# Side-chain swaps in a minibinder against a DUF806 family protein

The target is a DUF806 family protein from Levilactobacillus.

Target sequence: MALPTIEVSKILESVPWINAVYTGLLPEDASANTTDTIALVTESTTELDVWGNDTFNAATYGVEIEIFYALSFDQDVGDLEIQLMKELESKGWRITTARAHSIDPDTGQSTKVIYVAKNKLI

Starting binder sequence: SSEAFLEAYYDYHSAMRRLDRRIRRRLFAEGSVDAPEFAAELERIREAAVRLFERYPERAREYQLLRRQYEQILALLQ

Predicted complex (target, then binder):
Amino acid sequence: MALPTIEVSKILESVPWINAVYTGLLPEDASANTTDTIALVTESTTELDVWGNDTFNAATYGVEIEIFYALSFDQDVGDLEIQLMKELESKGWRITTARAHSIDPDTGQSTKVIYVAKNKLI
Amino acid sequence: SSEAFLEAYYDYHSAMRRLDRRIRRRLFAEGSVDAPEFAAELERIREAAVRLFERYPERAREYQLLRRQYEQILALLQ
Repeated sequence: MALPTIEVSKILESVPWINAVYTGLLPEDASANTTDTIALVTESTTELDVWGNDTFNAATYGVEIEIFYALSFDQDVGDLEIQLMKELESKGWRITTARAHSIDPDTGQSTKVIYVAKNKLI
Repeated sequence: SSEAFLEAYYDYHSAMRRLDRRIRRRLFAEGSVDAPEFAAELERIREAAVRLFERYPERAREYQLLRRQYEQILALLQ
């Protein structure tokens, strides 16, 4: 079974307007990169549930997707983000929260945070 | 409630990620970080997280994830 963050990262790697995808943390050079649109995928939650026979039988895997838009990004982010969220849903990832865009106070980049979750029987 | 927990947890999780990114950007640009405002922000997030997990002690996995992030960021500042 692939790690949840790797599964989500592979979906994001197919998205043509995302130039690079990282899991866990951004390296220093990626953290300084404002010319590419970069995604960071991190684990946000894991819940164990559906108990039987004194053990768990399912898990819910929560993943955070953070998108740092290139300073020069000029496409319609609203439409693109809806398409991304629908693609995630088509692969079994429920959108639990899509947060409002915010501005990085140091770089001026627009940023988006999306939380997704997937239930898996174990 | 799960909704109240997740909203606060998401705030702290994303705040940790943003702080990590800011520190790493400083390290890339300058080779070191001497920025007490980053340590102060990290401490504010830690204090808020502790209060959250006092109210939701069953959320041990999320606590461990945030603590790991805290330790990673703390290491960047030293």

Nothing here is measured; every structure and outcome is a prediction.

## Y9T/R24Y/R61K

Each mutant is built on and compared with the reference, the best design so far, initially the starting binder. In binder helix 1, Y9 hydrogen-bonds to the target's S44 backbone and touches T45, while R24 lies against target L25 and E28. In helix 3, R61 forms a salt bridge with target E43.

The prediction is a large regression from the reference. The mutant cannot be placed reliably on the target, so there are no new contacts to interpret and no single swap to blame.

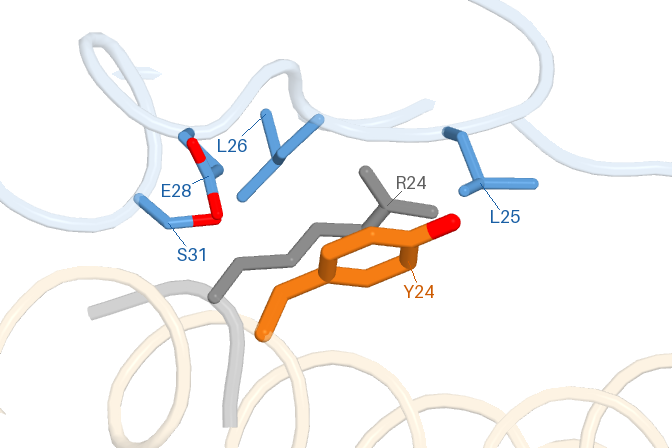
R24Y with target L25, L26, E28 and S31; close-ups show the old side chain in gray, the new in orange and target residues in blue. Here and below, any dashes link polar atoms that lie close in one sampled model; the discussion ignores those that don't recur across predictions.

## F28R

Binder F28, in helix 1, rests against target E28, D29 and A32. With arginine here, the binder is expected to bind less strongly.

R28 keeps those neighbors and adds a salt bridge to D29. The ring probably covers this patch better, and an exposed charge pair may earn little because both partners must shed water.

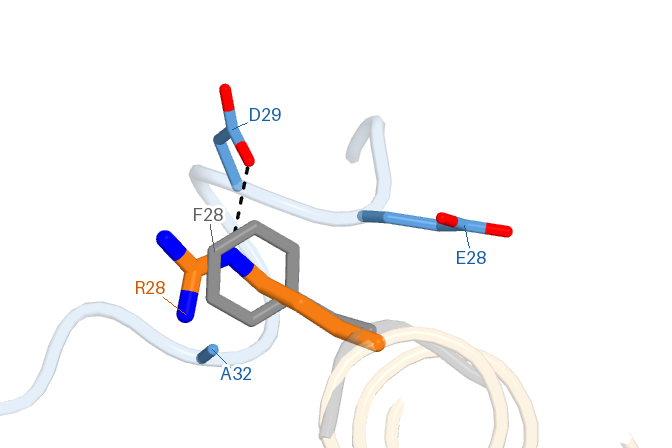
F28R with target E28, D29 and A32.

## R21I/E62Q

Binder R21, in helix 1, touches target L26, S31 and F68, forms a salt bridge with D104 and hydrogen-bonds to Q109. Binder E62, in helix 3, lies against target T45, near the like-charged E47.

R21I/E62Q greatly weakens predicted binding, and no dependable arrangement emerges. Isoleucine lacks arginine's reach and charged tip, a plausible cause, although E62Q may contribute.

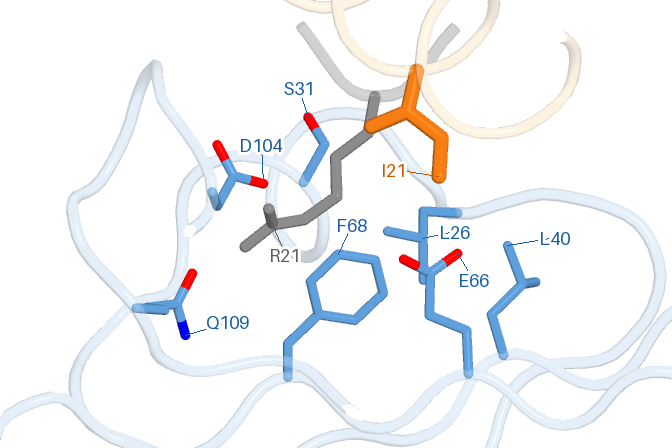
R21I with target L26, S31, L40, E66, F68, D104 and Q109.

## L27E

Binder L27, in helix 1, leans on target E28. With L27E, the modelled binding is far looser.

The new carboxylate sits near that of E28, and binder R24 loses its contacts with target L25 and E28. Repulsion probably unsettles this edge of the interface.

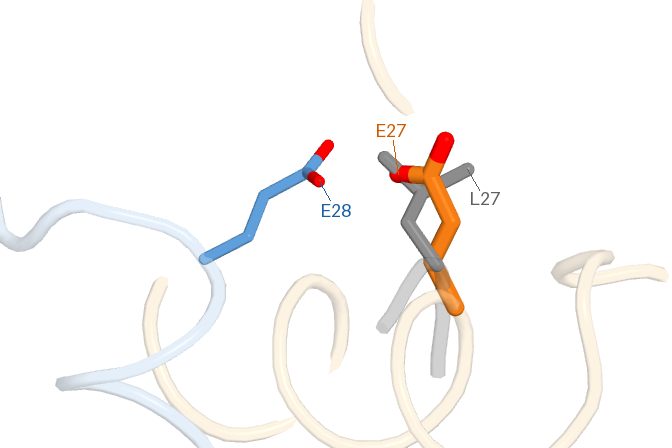
L27E with target E28.

## R24L/E62A

These swaps shorten binder R24, which touches target L25 and E28, and binder E62, which touches target T45.

The pair is a large loss for predicted binding. The binder's position becomes uncertain, so contacts cannot explain the result. Removing a like charge near target E47 is evidently not enough to make this combination work.

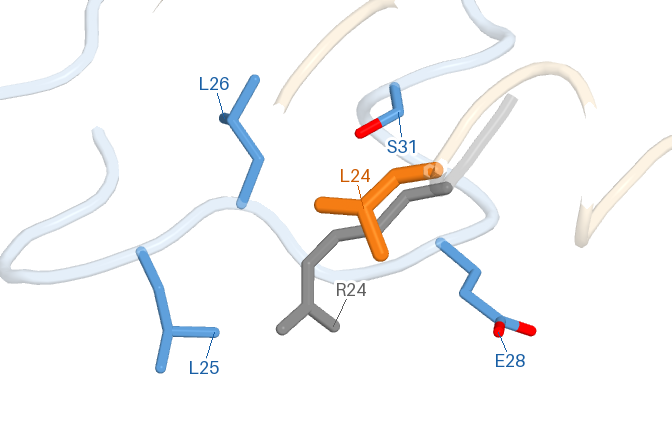
R24L with target L25, L26, E28 and S31.

## H13Q

Binder H13, in helix 1, hydrogen-bonds to target E64 and the E43 backbone. In the prediction, H13Q looks like neither a better nor a worse binder than the reference, and it is not kept.

Q13 only grazes target E43, S44, E64 and Y115, and some contacts elsewhere lapse. However, binder R17 gains a hydrogen bond to target T42 and a salt bridge to E64, so a neighbor may be compensating.

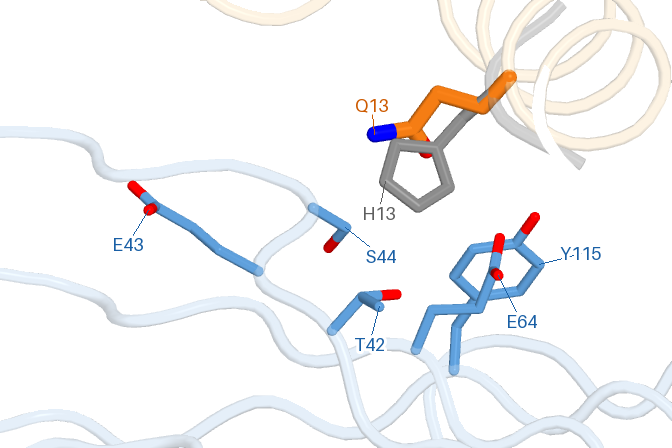
H13Q with target T42, E43, S44, E64 and Y115.

## Y10F/E62D

Binder Y10, in helix 1, hydrogen-bonds to target T96 and meets Y115 through both packing and a backbone hydrogen bond. Binder E62 touches target T45.

The prediction shows essentially no change from the reference, which stays. F10 loses the bond to T96 but still touches it and keeps the Y115 contacts. D62 retains T45 without crowding the charge of target E47. Either both swaps are mild or their effects cancel.

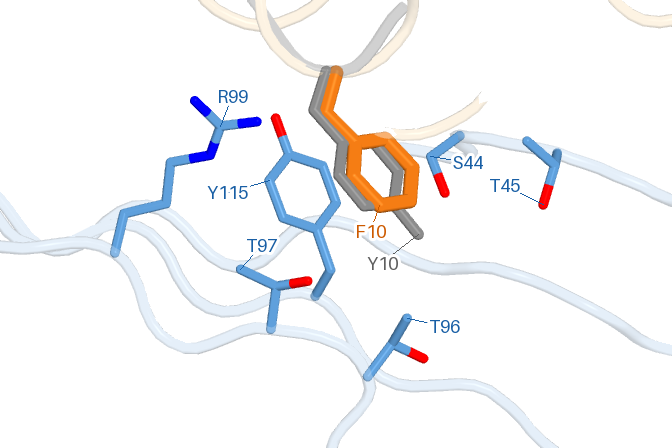
Y10F with target S44, T45, T96, T97, R99 and Y115.

## S2R/Y10Q

Binder S2, at the start of helix 1, has no lasting target contact, while Y10 engages target T96 and Y115. With both swaps, the binder is expected to bind more strongly, and this mutant becomes the reference.

R2 forms a salt bridge with target E47. Q10 keeps the Y115 contacts and hydrogen-bonds to target R99 in place of T96. Giving an idle position a charged partner plausibly helps, though neither swap is tested alone.

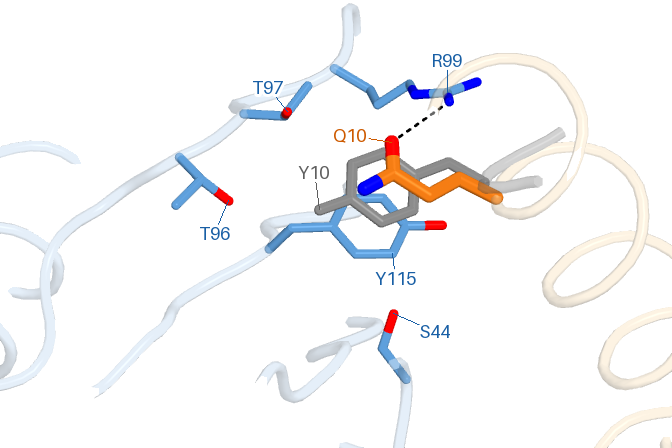
Y10Q with target S44, T96, T97, R99 and Y115.

## H13K

Binder H13 still hydrogen-bonds to target E64 and the E43 backbone. H13K improves predicted binding and is carried forward.

K13 lies along target E64, forms a salt bridge with it and hydrogen-bonds to T42. Histidine is mostly uncharged at neutral pH, so lysine's full positive charge probably suits this acidic spot better. Other contacts shift too: binder R17 reaches target L40 and binder R24 bonds to the target's L26 backbone, while binder Q10 lets go of target R99.

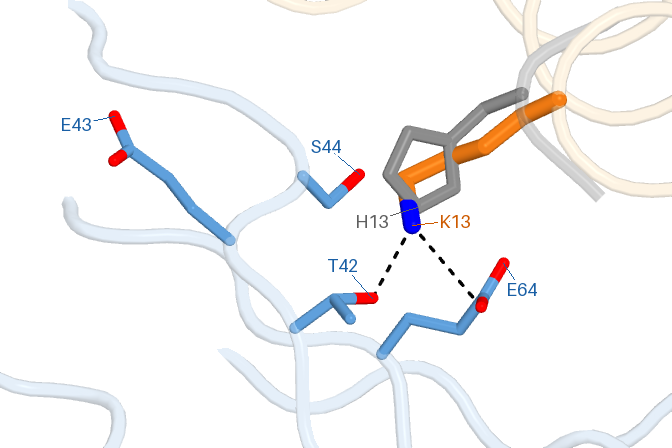
H13K with target T42, E43, S44 and E64.

## K13Y/R25Y

Binder K13 pairs with target E64. Farther along helix 1, R25 forms salt bridges with D104 and D106 of the target and touches S31, A32 and T107.

This mutant is predicted to bind far more loosely. Y13 keeps a hydrogen bond to target T42, and Y25 rests against A32, D106 and T107, but the salt bridges at both positions vanish. Rings seem a poor substitute for charge here, although the share of each swap is unknown.

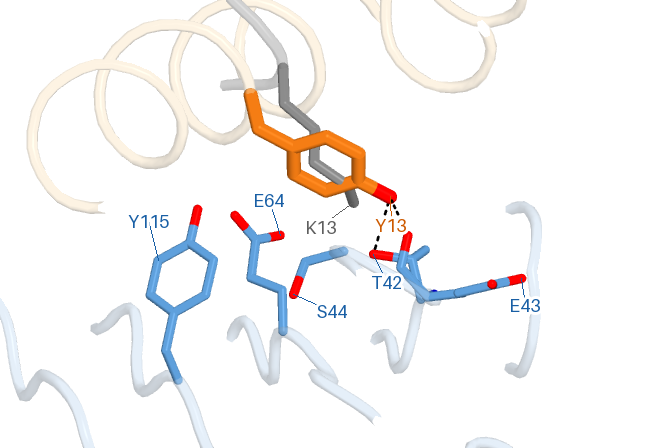
K13Y with target T42, E43, S44, E64 and Y115.

## Q10Y/R24Y/A39R

Binder Q10 touches target Y115, and R24 meets target E28 and the L26 backbone. A39, in binder helix 2, has no stable target partner.

The combination is a large loss for computed binding. Y10 keeps Y115, R39 finds no partner, and Y24 touches E28 without the backbone bond. Binder K13 also loses its bonds to target T42 and E64. R24Y is a reasonable suspect, since it gives up a hydrogen bond and a positive charge beside an acid, but it is not isolated.

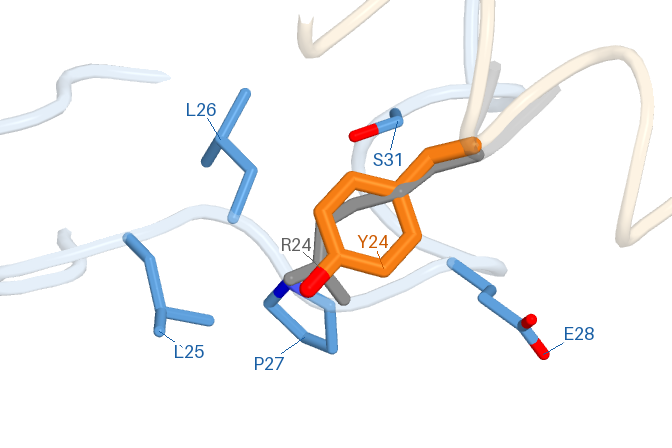
R24Y with target L25, L26, P27, E28 and S31.

## K13R/R21F/E62V

Binder K13 bonds to target T42 and E64, and R21 to target D104 and Q109. In this reference, binder E62 touches target T45 and hydrogen-bonds to the T46 backbone.

The mutant looks like a far worse binder in the prediction, with no trustworthy placement. K13R preserves charge, so suspicion falls more on the other swaps, which remove hydrogen-bonding groups.

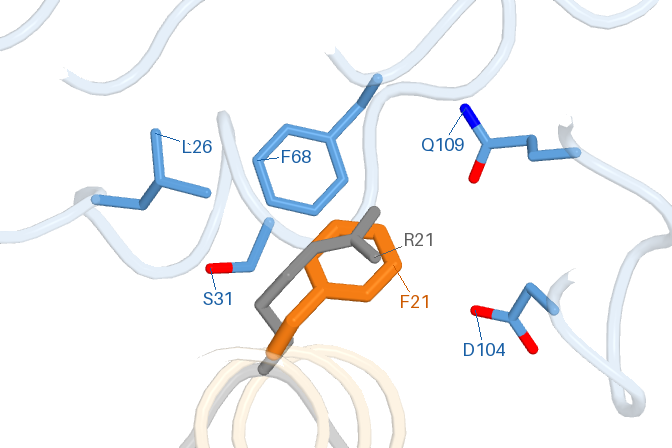
R21F with target L26, S31, F68, D104 and Q109.

## L6A/Y9F/E62G

Binder L6, in helix 1, just brushes target T45. Binder Y9 bonds to the target's S44 backbone, and E62 to its T46 backbone.

The predicted result is a regression from the reference. A6 has no steady contact, F9 rests on T45, and G62 scarcely reaches it. Both backbone bonds disappear, as do the salt bridges from binder R2 and the binder's loop residue R59 to target E47. Together, the trimmed side chains appear to loosen this end of the interface.

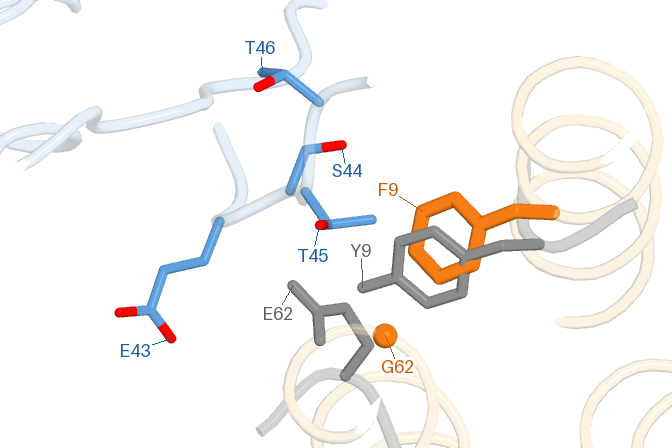
Y9F and E62G with target E43, S44, T45 and T46.

## K13S/R21L/R24T

Binder K13 and R21 pair with target E64 and D104, respectively, while binder R24 lies against target E28.

These swaps sharply weaken predicted binding and leave the complex poorly defined. Stripping long, positive side chains from a helix that faces an acidic surface is the likely cause, though their separate costs are unknown.

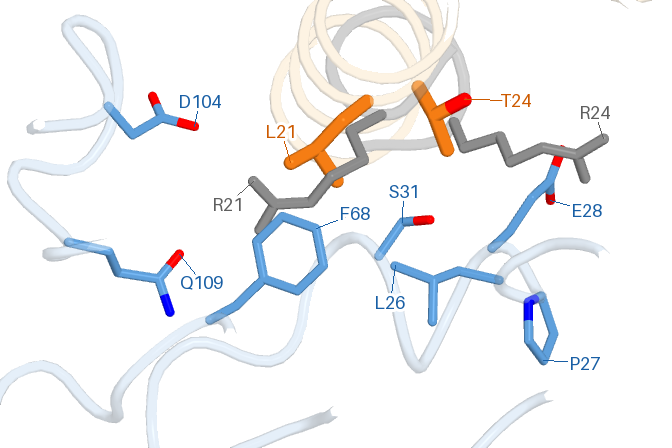
R21L and R24T with target L26, P27, E28, S31, F68, D104 and Q109.

## R22V/E62R

Binder R22, in helix 1, forms a salt bridge with target D106, and binder E62 holds target T45 and T46.

Modelled binding is much looser with this pair. V22 still touches D106 but cannot match its charge. R62 only skims T45 and E47 of the target, with no salt bridge. Both swaps may cost something, and a nearby opposite charge does not guarantee a pairing.

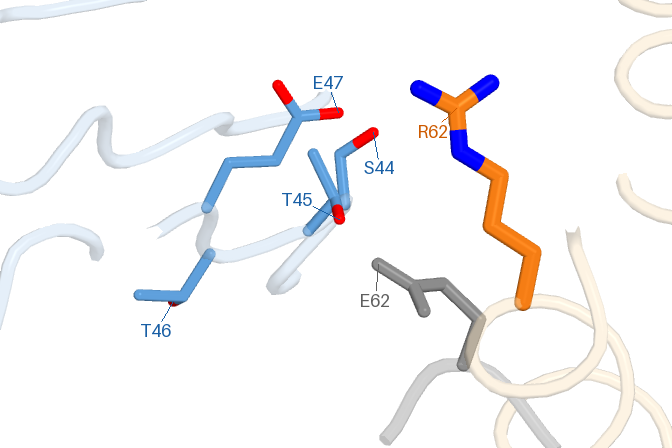
E62R with target S44, T45, T46 and E47.

## Q10Y/K13R/R17H

Binder Q10 touches target Y115, and K13 bonds to target T42 and E64. Binder R17, also in helix 1, touches target L40 and bonds to the G24 backbone.

The set is predicted to be roughly binding-neutral and is not kept. Y10 and R13 preserve the old partners, and H17 hydrogen-bonds to target E64 and E66. Binder R18 and R21 gain salt bridges, but R21 loses its bond to target Q109, and binder R25 its bridge to target D104. Gains and losses seem to balance.

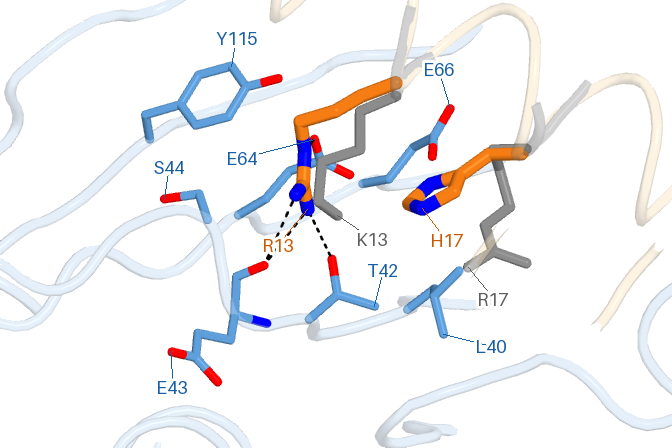
K13R and R17H with target L40, T42, E43, S44, E64, E66 and Y115.

## E62Y

Binder E62 sits against target T45 and bonds to the T46 backbone. In the prediction, E62Y looks like a far worse binder than the reference.

Y62 keeps T45 but exchanges the backbone bond for one to target E47. Binder Y9 loses target S44, and binder K13 its bond to target T42. The bulky ring may shift how the binder sits, disturbing contacts on another helix.

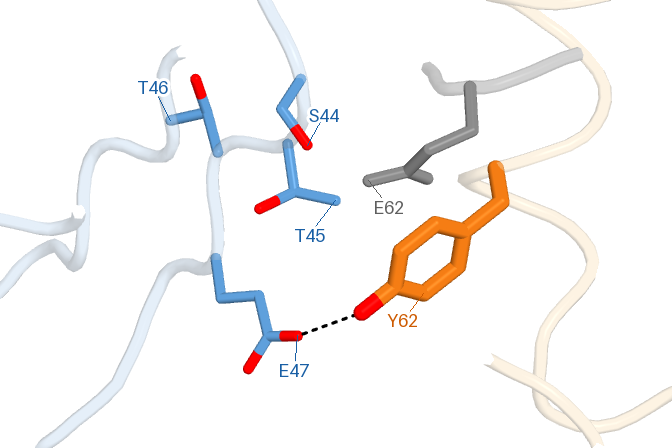
E62Y with target S44, T45, T46 and E47.

## Q10Y/S14E/R61F

Binder Q10 touches target Y115, S14 in helix 1 has no regular partner, and R61 forms a salt bridge with target E43. The prediction is an improvement on the reference, and all three swaps are kept.

Y10 still touches Y115. E14 forms a salt bridge with target R99, lies against V113 and Y115, and hydrogen-bonds to Y115, despite sitting near the like-charged E64. F61 trades the old salt bridge for contact across target E43, T45 and T46. The new contacts at 14 and 61 plausibly drive the gain, but the credit cannot be divided.

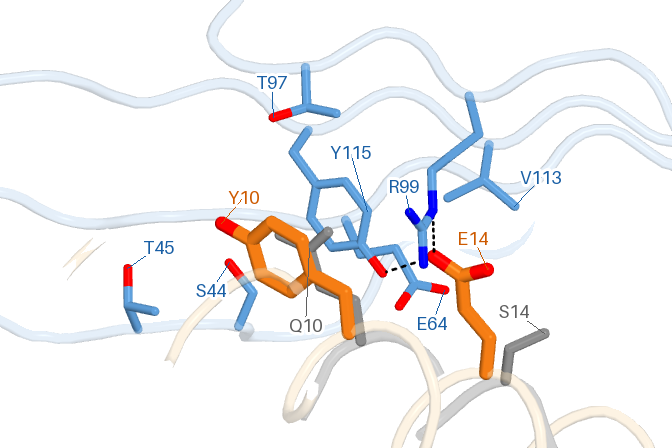
Q10Y and S14E with target S44, T45, E64, T97, R99, V113 and Y115.

## The resulting design and what the target wants

The best design overall is S2R/H13K/S14E/R61F, with position 10 back at its original tyrosine. It is predicted to bind far better than the start, with a confidently modelled interface.

Final binder sequence: SREAFLEAYYDYKEAMRRLDRRIRRRLFAEGSVDAPEFAAELERIREAAVRLFERYPERAFEYQLLRRQYEQILALLQ

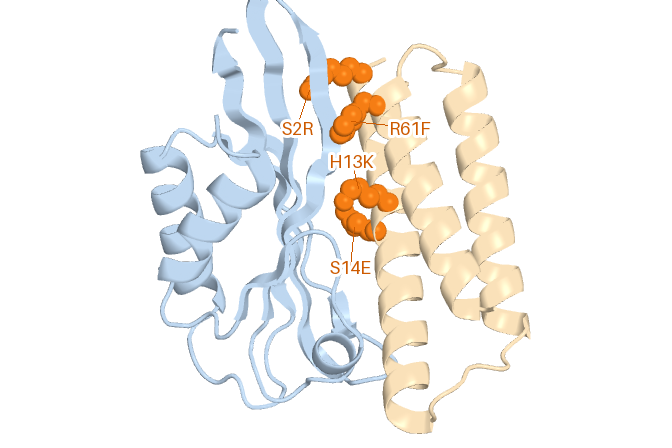
The whole final complex, with the target in pale blue, the binder in pale orange and side chains that differ from the start as orange spheres.

The predictions favor long, positive side chains along binder helix 1, aimed at the target's acids: R2 at E47, K13 at E64, and R21, R22 and R25 around D104 and D106. Lysine at 13 is the only gain shown by a single swap, and arginine there is tolerated in one combination. Every mutant replacing binder R21 or R24 fares far worse, though always with other swaps present. Target R99 calls for the opposite charge, supplied by binder D11 and E14.

The predictions also favor nonpolar cover in specific places, even over acidic residues: binder L27 and F28 on the target's E28–A32 stretch and, less certainly, binder F61 over target E43, T45 and T46. Binder Y9 and E62 supply hydrogen bonds to the target backbone and are best retained. Of the replacements at 62, only aspartate appears in a mutant that holds level. Binder position 10 is more forgiving, as tyrosine, phenylalanine and glutamine all maintain contact with target Y115.

The changes to avoid, on these predictions, are an acid at binder position 27, arginine at 28, tyrosine at 62 and the removal of several positive charges from helix 1. A new salt bridge or hydrogen bond needs to be weighed against the contacts it displaces.